The target is a CYTH domain-containing protein from Rhodospirillales.

Target sequence: MALEIERRFLVRKDVRHLCRAGVRILQGYLPSDGVSTVRVRIAEERATLTIKSLKRGACREELEYPLALDYARRILRHSCEGRVIEKTRYRHCQDGLCWEIDVFHGENAGLVIAEVELDTPDQTVPLPDWIGAEVTTLRAYGNSALSRAPIRRWSAAAA

Starting minibinder sequence: MPKIKLPKNKKEEKLLIRALRSLAKAAKNGADAELILELIRQIMKLEGDNASKEVRKAAKKAIKEVEKLMK

Predicted structure:
Amino acid sequence: MALEIERRFLVRKDVRHLCRAGVRILQGYLPSDGVSTVRVRIAEERATLTIKSLKRGACREELEYPLALDYARRILRHSCEGRVIEKTRYRHCQDGLCWEIDVFHGENAGLVIAEVELDTPDQTVPLPDWIGAEVTTLRAYGNSALSRAPIRRWSAAAA
Amino acid sequence: MPKIKLPKNKKEEKLLIRALRSLAKAAKNGADAELILELIRQIMKLEGDNASKEVRKAAKKAIKEVEKLMK
């Protein structure tokens, strides 16, 4: 599907009991024109290229292409200029929805974001009690932005 | 399960054209030109006969730009 409809939230409670059999994700961003993103992702043994439009609300267009794993590794090492996100993704299904709980590592360690992909923009989303503030439209919490300005630097900027 | 590739709508086509241009710019700005060239070629191989004339034109232009950096 070329249209991604996704809502994203901070996690406000300890959810370690929901986090079983996670998938380690390494992803990086190629330089772009500022209105689209070009991302290479390795999720264990699968590699993909994803091209996404600028986000409008919860919606963005996306194109996705498979990549050879060794090739994706070379791109991440040589063409992303350190704009790399490392996280572990856990899947948790509740109330007929499947949440992806992303636990960030590295320079974004301490950040936990829950995502839910929707079929329509107006779909009702029951919010579990461990869901905190919605960050769907907050650009600083986007993966591309976090790759350039990780949360560790947010404290340094404030100091 | 057959993976039938539907024709791109106008928004998807514009997104791909922008991405092809952005990849060429990335190579110009220091990203590994050889890796970028191969990425463009793999995208176009996967697009195959479903690629519009505008996408093919953008890809040819991007490839030429990146190839110049390799010389």

All structures here are predicted, and every effect on binding is computed from those models rather than measured.

The first trial makes K8R/E47D in the starting design, our initial reference, and predicted binding is reduced. Binder E47, on helix 2, lies against target Y65 and hydrogen-bonds to it, whereas aspartate, one methylene shorter, hardly reaches it. In the N-terminal loop, R8 gives up the lysine's contact with target L63. Neighbouring loop residues find new contacts, apparently without compensating, and both edits are dropped.

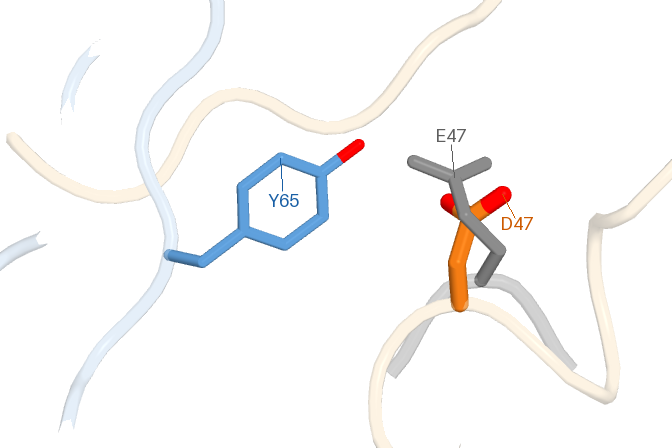
E47D beside target Y65, with the old side chain in gray, the new one in orange and the target in blue. Only one of the repeated predictions is pictured each time, with dashes for its possible hydrogen bonds; a bond that most other predictions lack is treated as absent in the text.

Next, K8L/L16M/L35F gives a large predicted loss. L8 still meets target L63, and M16, on helix 1, extends from that residue to target I51 and Y65. On helix 2, F35 stays against target R74 and H78 but loses both packing and a backbone hydrogen bond with Y71. Binder I43 also leaves target Y65. A poorly seated helix 2 is one possible explanation, and the reference stands.

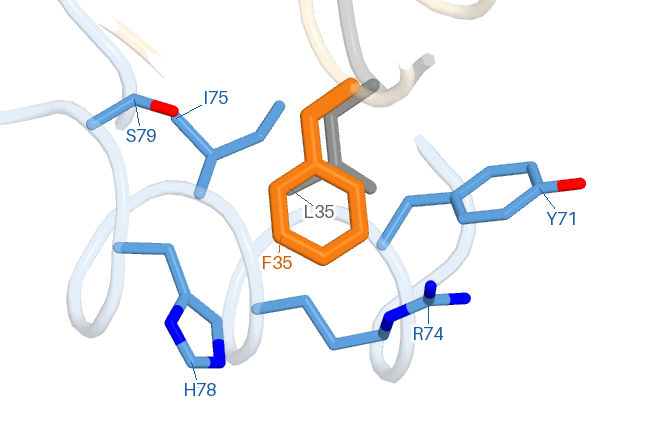
L35F with target Y71, R74, I75, H78 and S79.

With E12Q/S22N/Q42N, predicted affinity rises. Q12 keeps the glutamate's contacts. Further along helix 1, N22 trades the serine's hydrogen bonds to the backbone of target P31 and D33 for packing and a hydrogen bond with D33, which also gains a salt bridge from binder R18. On helix 2, N42 leaves target Y71 to bond with the backbone of target P66. Better-matched polar groups plausibly explain the gain, and this design becomes the reference.

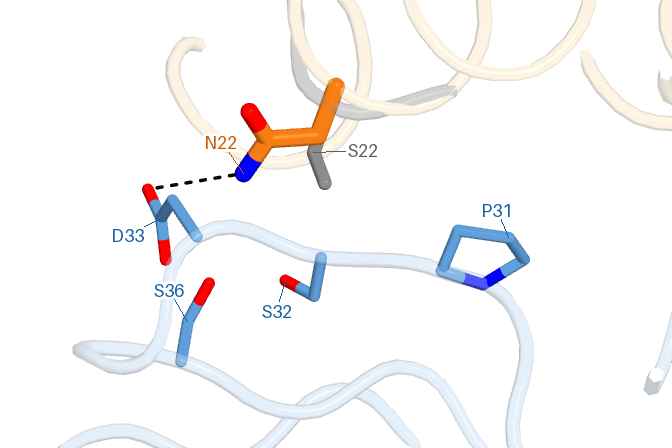
S22N with target P31, S32, D33 and S36.

L16A/A26S, both on helix 1, is predicted to destabilize the complex severely. S26 stays against target P31 and adds a hydrogen bond to its backbone. A16, however, only grazes target L63, which loses binder K8 as well. Uncovering that hydrophobic side chain seems the likelier cost, although the trial cannot separate the edits. Neither is kept.

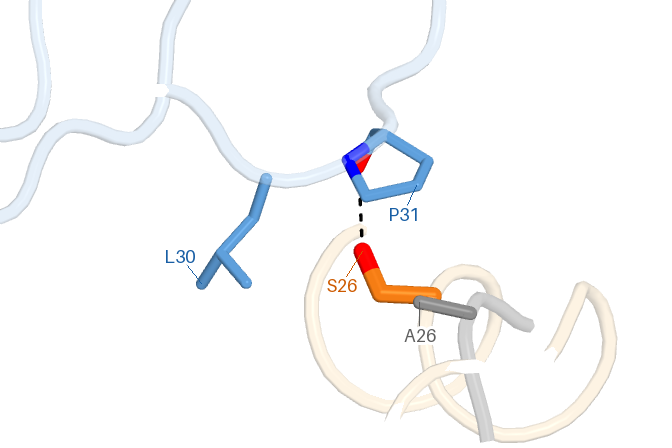
A26S next to target L30 and P31.

For L15Y/E38Q/L46I, predicted affinity falls sharply. Binder L15, on helix 1, nestles among target I51, K52, S53, E61 and L63, and tyrosine retains only S53. Its neighbour L16 also comes off target L63. On helix 2, Q38 still meets target Y71, and I46 still meets target Y65 and P66, so suspicion falls on the long, polar-tipped tyrosine fitting badly. The reference stays.

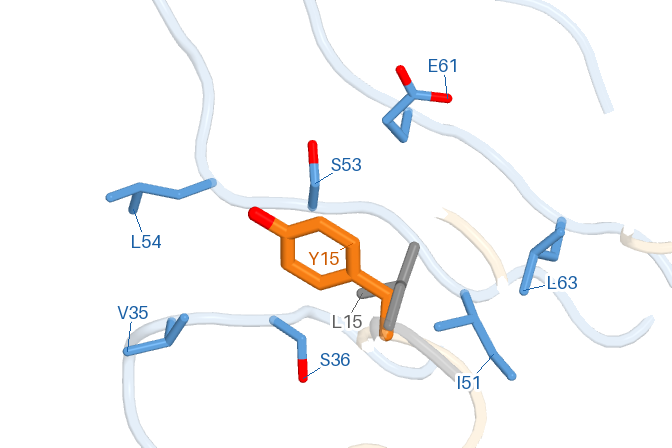
L15Y among target residues including I51, S53, E61 and L63.

The next trial, L15F/L23M/E38A, reduces predicted binding. F15 preserves the leucine's partners and adds target S36, M23 reaches from helix 1 to target V38, and A38 remains on target Y71. Yet binder K8 and Q12 both lose target L63, and the backbone of binder L35 loses its hydrogen bond to target Y71. The extra bulk may be accommodated at the expense of other contacts. These edits are discarded.

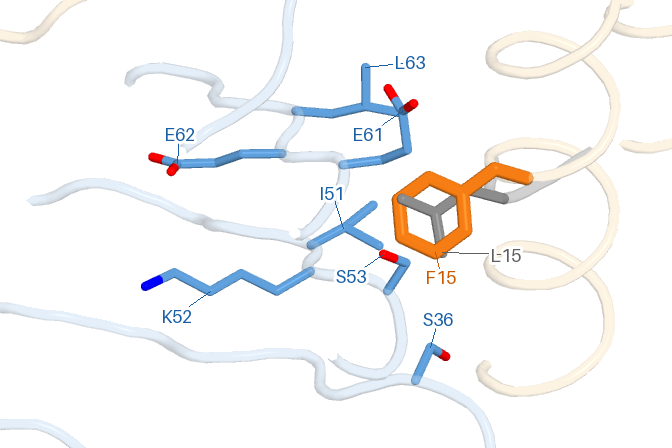
L15F with target residues including S36, I51, S53 and L63.

A31T/L46H brings a predicted gain. In the loop between the binder's helices, A31 has no consistent partner, while the larger threonine reaches target S79. H46 lies against target Y65 and P66 as the leucine does, now offering a ring to those two rings. Binder L35 and L39 also pick up target I75 and L67, respectively, suggesting a snugger helix 2. Both edits are carried forward.

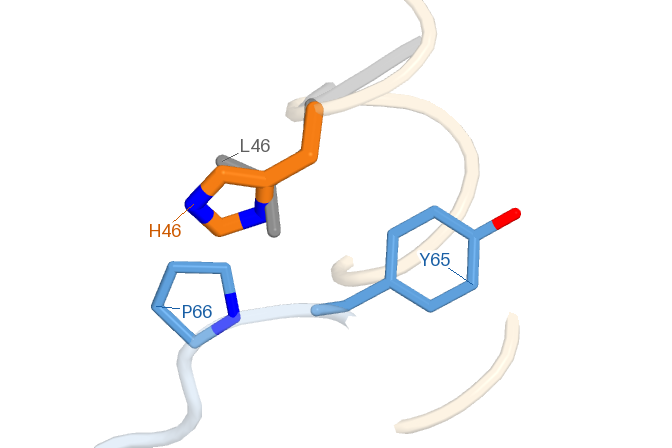
L46H beside target Y65 and P66.

On making Q12L/A19I/E47Q, predicted affinity falls. On helix 1, L12 adds target A2 and E61, and I19 adds target V38 to its contact with I51, but binder K8 and L15 lose target L63. Q47 keeps the hydrogen bond to target Y65 without the packing. Either the added bulk at position 19 or the looser fit at 47 could be responsible, and the reference is retained.

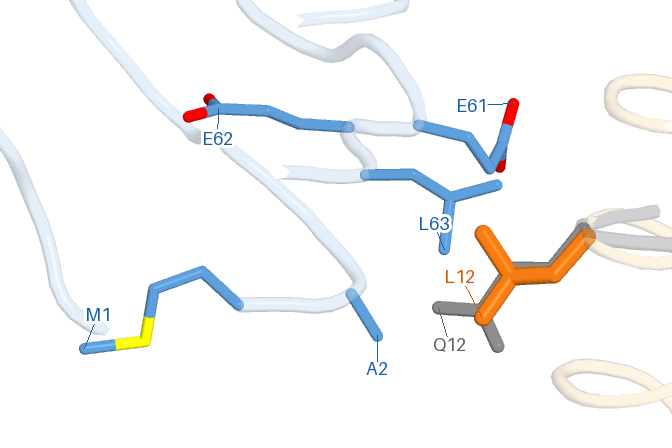
Q12L with target M1, A2, E61, E62 and L63.

R18M/N42D is predicted to destabilize the complex. Methionine preserves the arginine's contact with target V35 but cannot form its salt bridge to target D33, and binder N22 loses its hydrogen bond there too. D42 gives up the bond to the backbone of target P66 and the contact with L67, perhaps because a carboxylate cannot donate a hydrogen bond to a carbonyl. Neither edit is adopted.

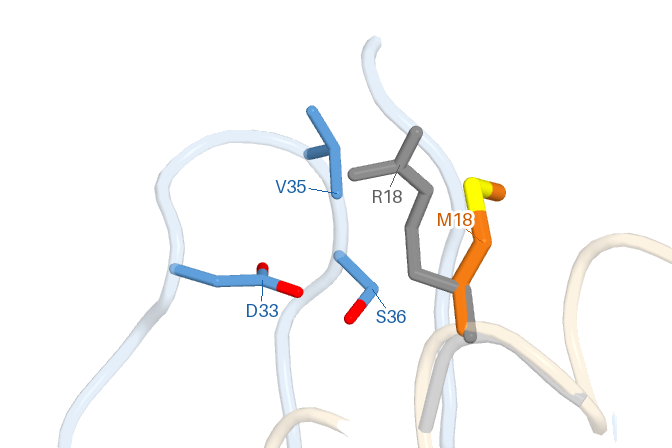
R18M near target D33, V35 and S36.

With M1G/P7A/E38L, predicted binding is improved. The edited residues explain little directly: position 1 still has no regular partner, A7 merely brushes target L63, and L38 meets target Y71 as the glutamate does, though with a nonpolar surface. Elsewhere, binder K8 leaves target L63, while I4 gains target P66 and K5 forms a salt bridge with target E62. Removing the proline may let this loop settle along the target strand. This is the new reference.

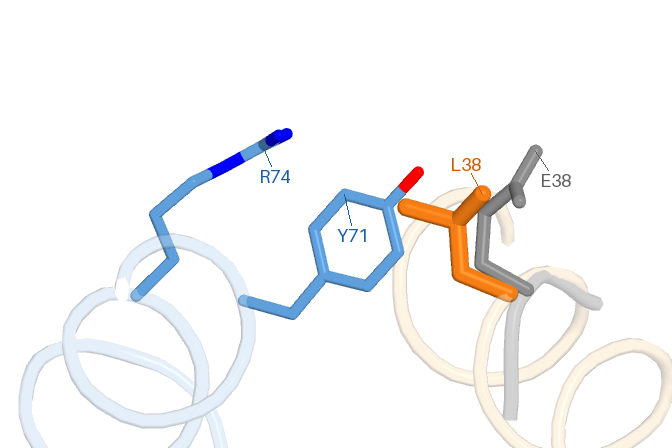
E38L beside target Y71 and R74.

K8Q/L23V/L35I leaves predicted binding essentially unchanged. Q8 only skims the target's N-terminus, V23 makes firmer contact with target V38, and I35 keeps the leucine's partners, target R74 and I75. Binder L39 loses target L30. These small shifts seem to cancel or to matter little, and the reference remains as it is.

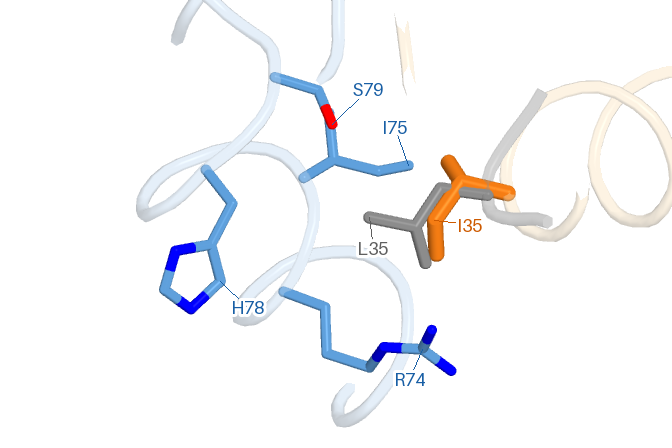
L35I with target R74, I75, H78 and S79.

Pairing L15Y/E47M produces a predicted loss. Y15 touches target S53 and E61 but abandons I51, K52 and L63, and binder Q12 also slips off target L63. M47 rests on target Y65 without the glutamate's hydrogen bond. Tyrosine again appears unable to use the hydrophobic part of the leucine's site, though either edit could contribute. Both are set aside.

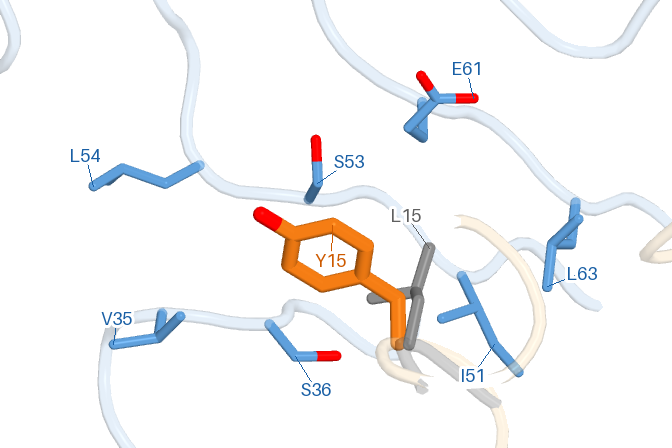
L15Y and nearby target residues, including I51, S53, E61 and L63.

After L39Y/I43F, in the middle of helix 2, predicted binding is reduced. Y39 keeps target L49 and I75 while exchanging L30 and L67 for V38 and V40, and F43 adds target I51 to L49 and Y65. Meanwhile, on helix 1, L16 loses target L63, N22 its hydrogen bond to target D33, and A26 its contact with target P31. The two rings may prop that helix away from the target, and they are not kept.

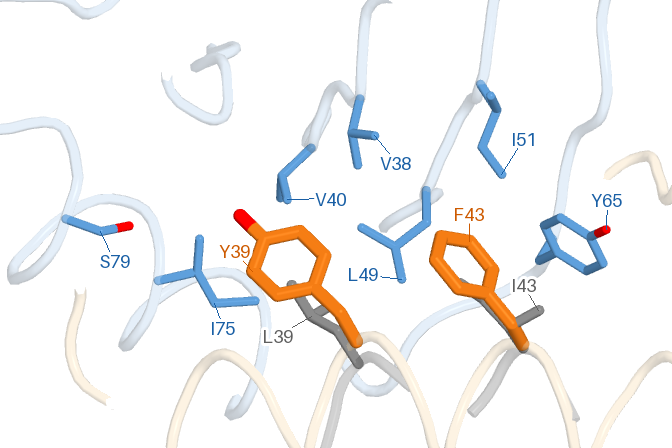
L39Y/I43F with target residues including V38, V40, L49, I51, Y65 and I75.

P2R/L16F/R18Y causes a steep fall in predicted affinity. R2 loses the proline's faint contact with target E64, and F16 still meets target L63. Y18 stays on target V35 but forfeits the salt bridge to D33, the clearest chemical cost. The contacts alone do not account for so large a loss, although every trial replacing binder L16 has fared this badly. The reference holds.

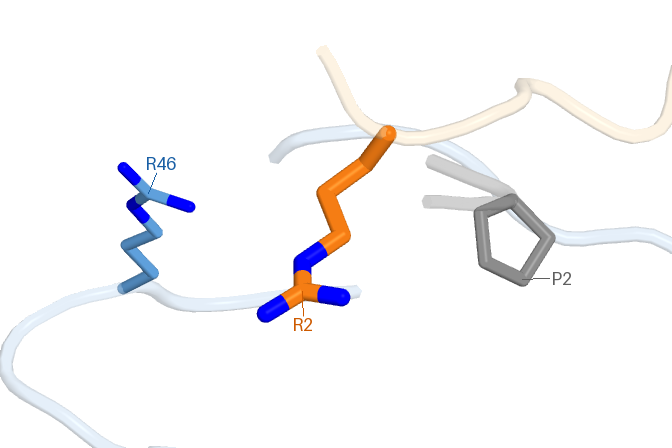
P2R near target R46, with the old binder superimposed on the new pose.

For K3T/L15P/L23I, the result is a predicted loss. Position 3 remains peripheral, and I23 sits more firmly on target L30 and V38. P15, however, keeps only target S53 from the leucine's site, and proline, lacking a backbone NH, may also distort helix 1. Helix 2 loses contacts too, including the salt bridge from binder E34 to target R74. None of the edits goes forward.

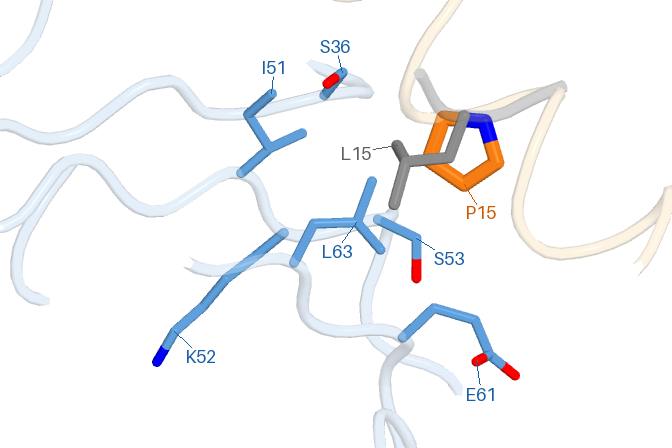
L15P with target S36, I51, K52, S53, E61 and L63.

With N22T/L35E/L38E, predicted affinity stays about level. T22 touches target S32 but lacks the asparagine's hydrogen bonds to S32, D33 and S36. In return, E35 hydrogen-bonds to target H78 and S79, and E38 forms a salt bridge with target R74 as binder E34 loses its own. Gains on the target helix may offset losses at its loop, and the reference is not replaced.

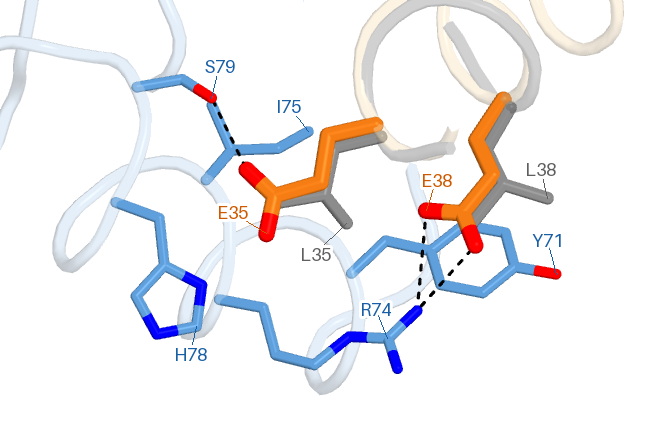
L35E/L38E with target Y71, R74, I75, H78 and S79.

Q12E/L38Q makes no appreciable difference to predicted binding. E12 keeps target L63 but loses the glutamine's packing and hydrogen bond with target E61, as might be expected of two carboxylates. Q38 stays against target Y71 and adds a hydrogen bond to it. The exchange looks roughly even, so the reference continues.

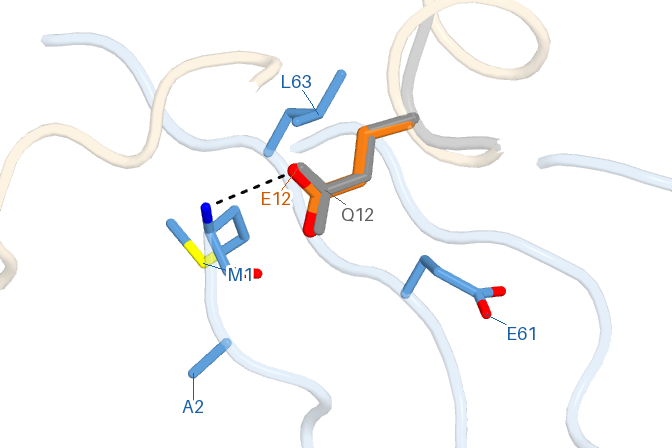
Q12E near target M1, A2, E61 and L63.

After T31V/L39A/H46Y, predicted binding is about the same. V31 adds target P31 to its contact with S79, and Y46 keeps target Y65 and P66. A39 retains just a glancing contact with target L49, where the leucine spans target L30, L49, L67 and I75. The contacts do not explain why this costs so little, though the other edits may compensate. The edits are not adopted.

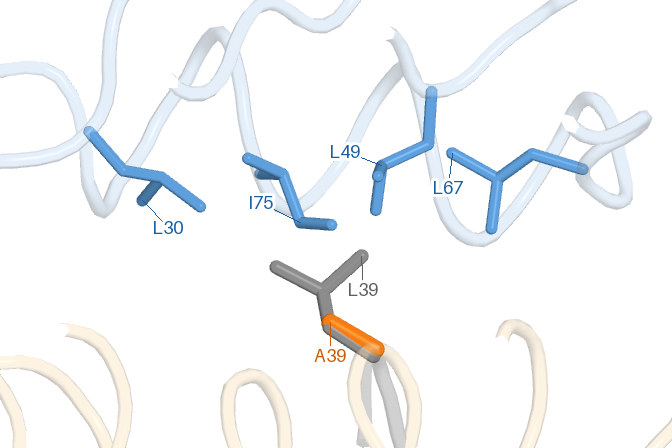
L39A with target L30, L49, L67 and I75.

The best design overall is therefore the reference from the tenth trial. It carries M1G/P7A/E12Q/S22N/A31T/E38L/Q42N/L46H, has a confidently modelled interface, and shows a large predicted gain over the start.

Final sequence: GPKIKLAKNKKQEKLLIRALRNLAKAAKNGTDAELILLLIRNIMKHEGDNASKEVRKAAKKAIKEVEKLMK

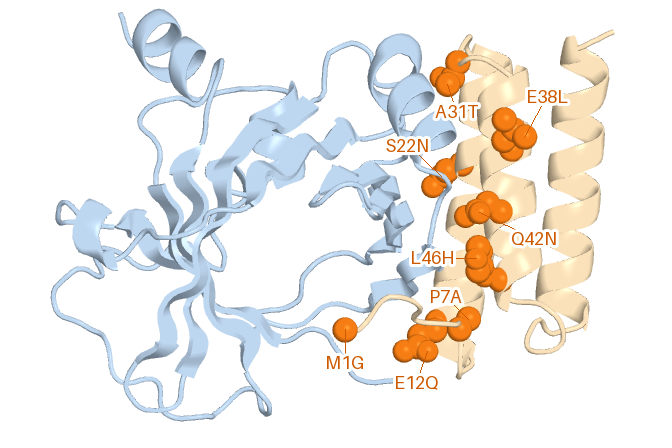
The final complex, with the target in pale blue, the binder in pale orange and side chains that differ from the start as orange spheres.

Since the edits always come in groups, preferences at single positions are inferences. Most consistently, the predictions favor leucines at binder positions 15 and 16, covering the hydrophobic strand surface around target I51 and L63. Aromatics or proline at 15, and alanine, methionine or phenylalanine at 16, appear only in trials with predicted losses. Further along helix 1, they favor polar partners for the target loop around D33: arginine at 18 for the salt bridge, and asparagine at 22 for hydrogen bonds, although threonine there is tolerated in one combination.

On helix 2, the favored arrangement has a hydrogen-bond donor at 42 for the backbone of target P66, isoleucine at 43 against target L49 and Y65, histidine or perhaps tyrosine at 46, and a glutamate at 47 that both lies against and bonds to target Y65. Threonine at 31 reaching target S79, and an N-terminal loop running along target E62 to P66, complete the interface. Binder positions 35 and 38 accept aliphatic or polar side chains, and L39 may be less essential than its contacts suggest. The predictions argue against aromatic bulk at 35 or at 39 and 43 together, and against adding local contacts at the cost of helix 1's hold on target L63 and D33.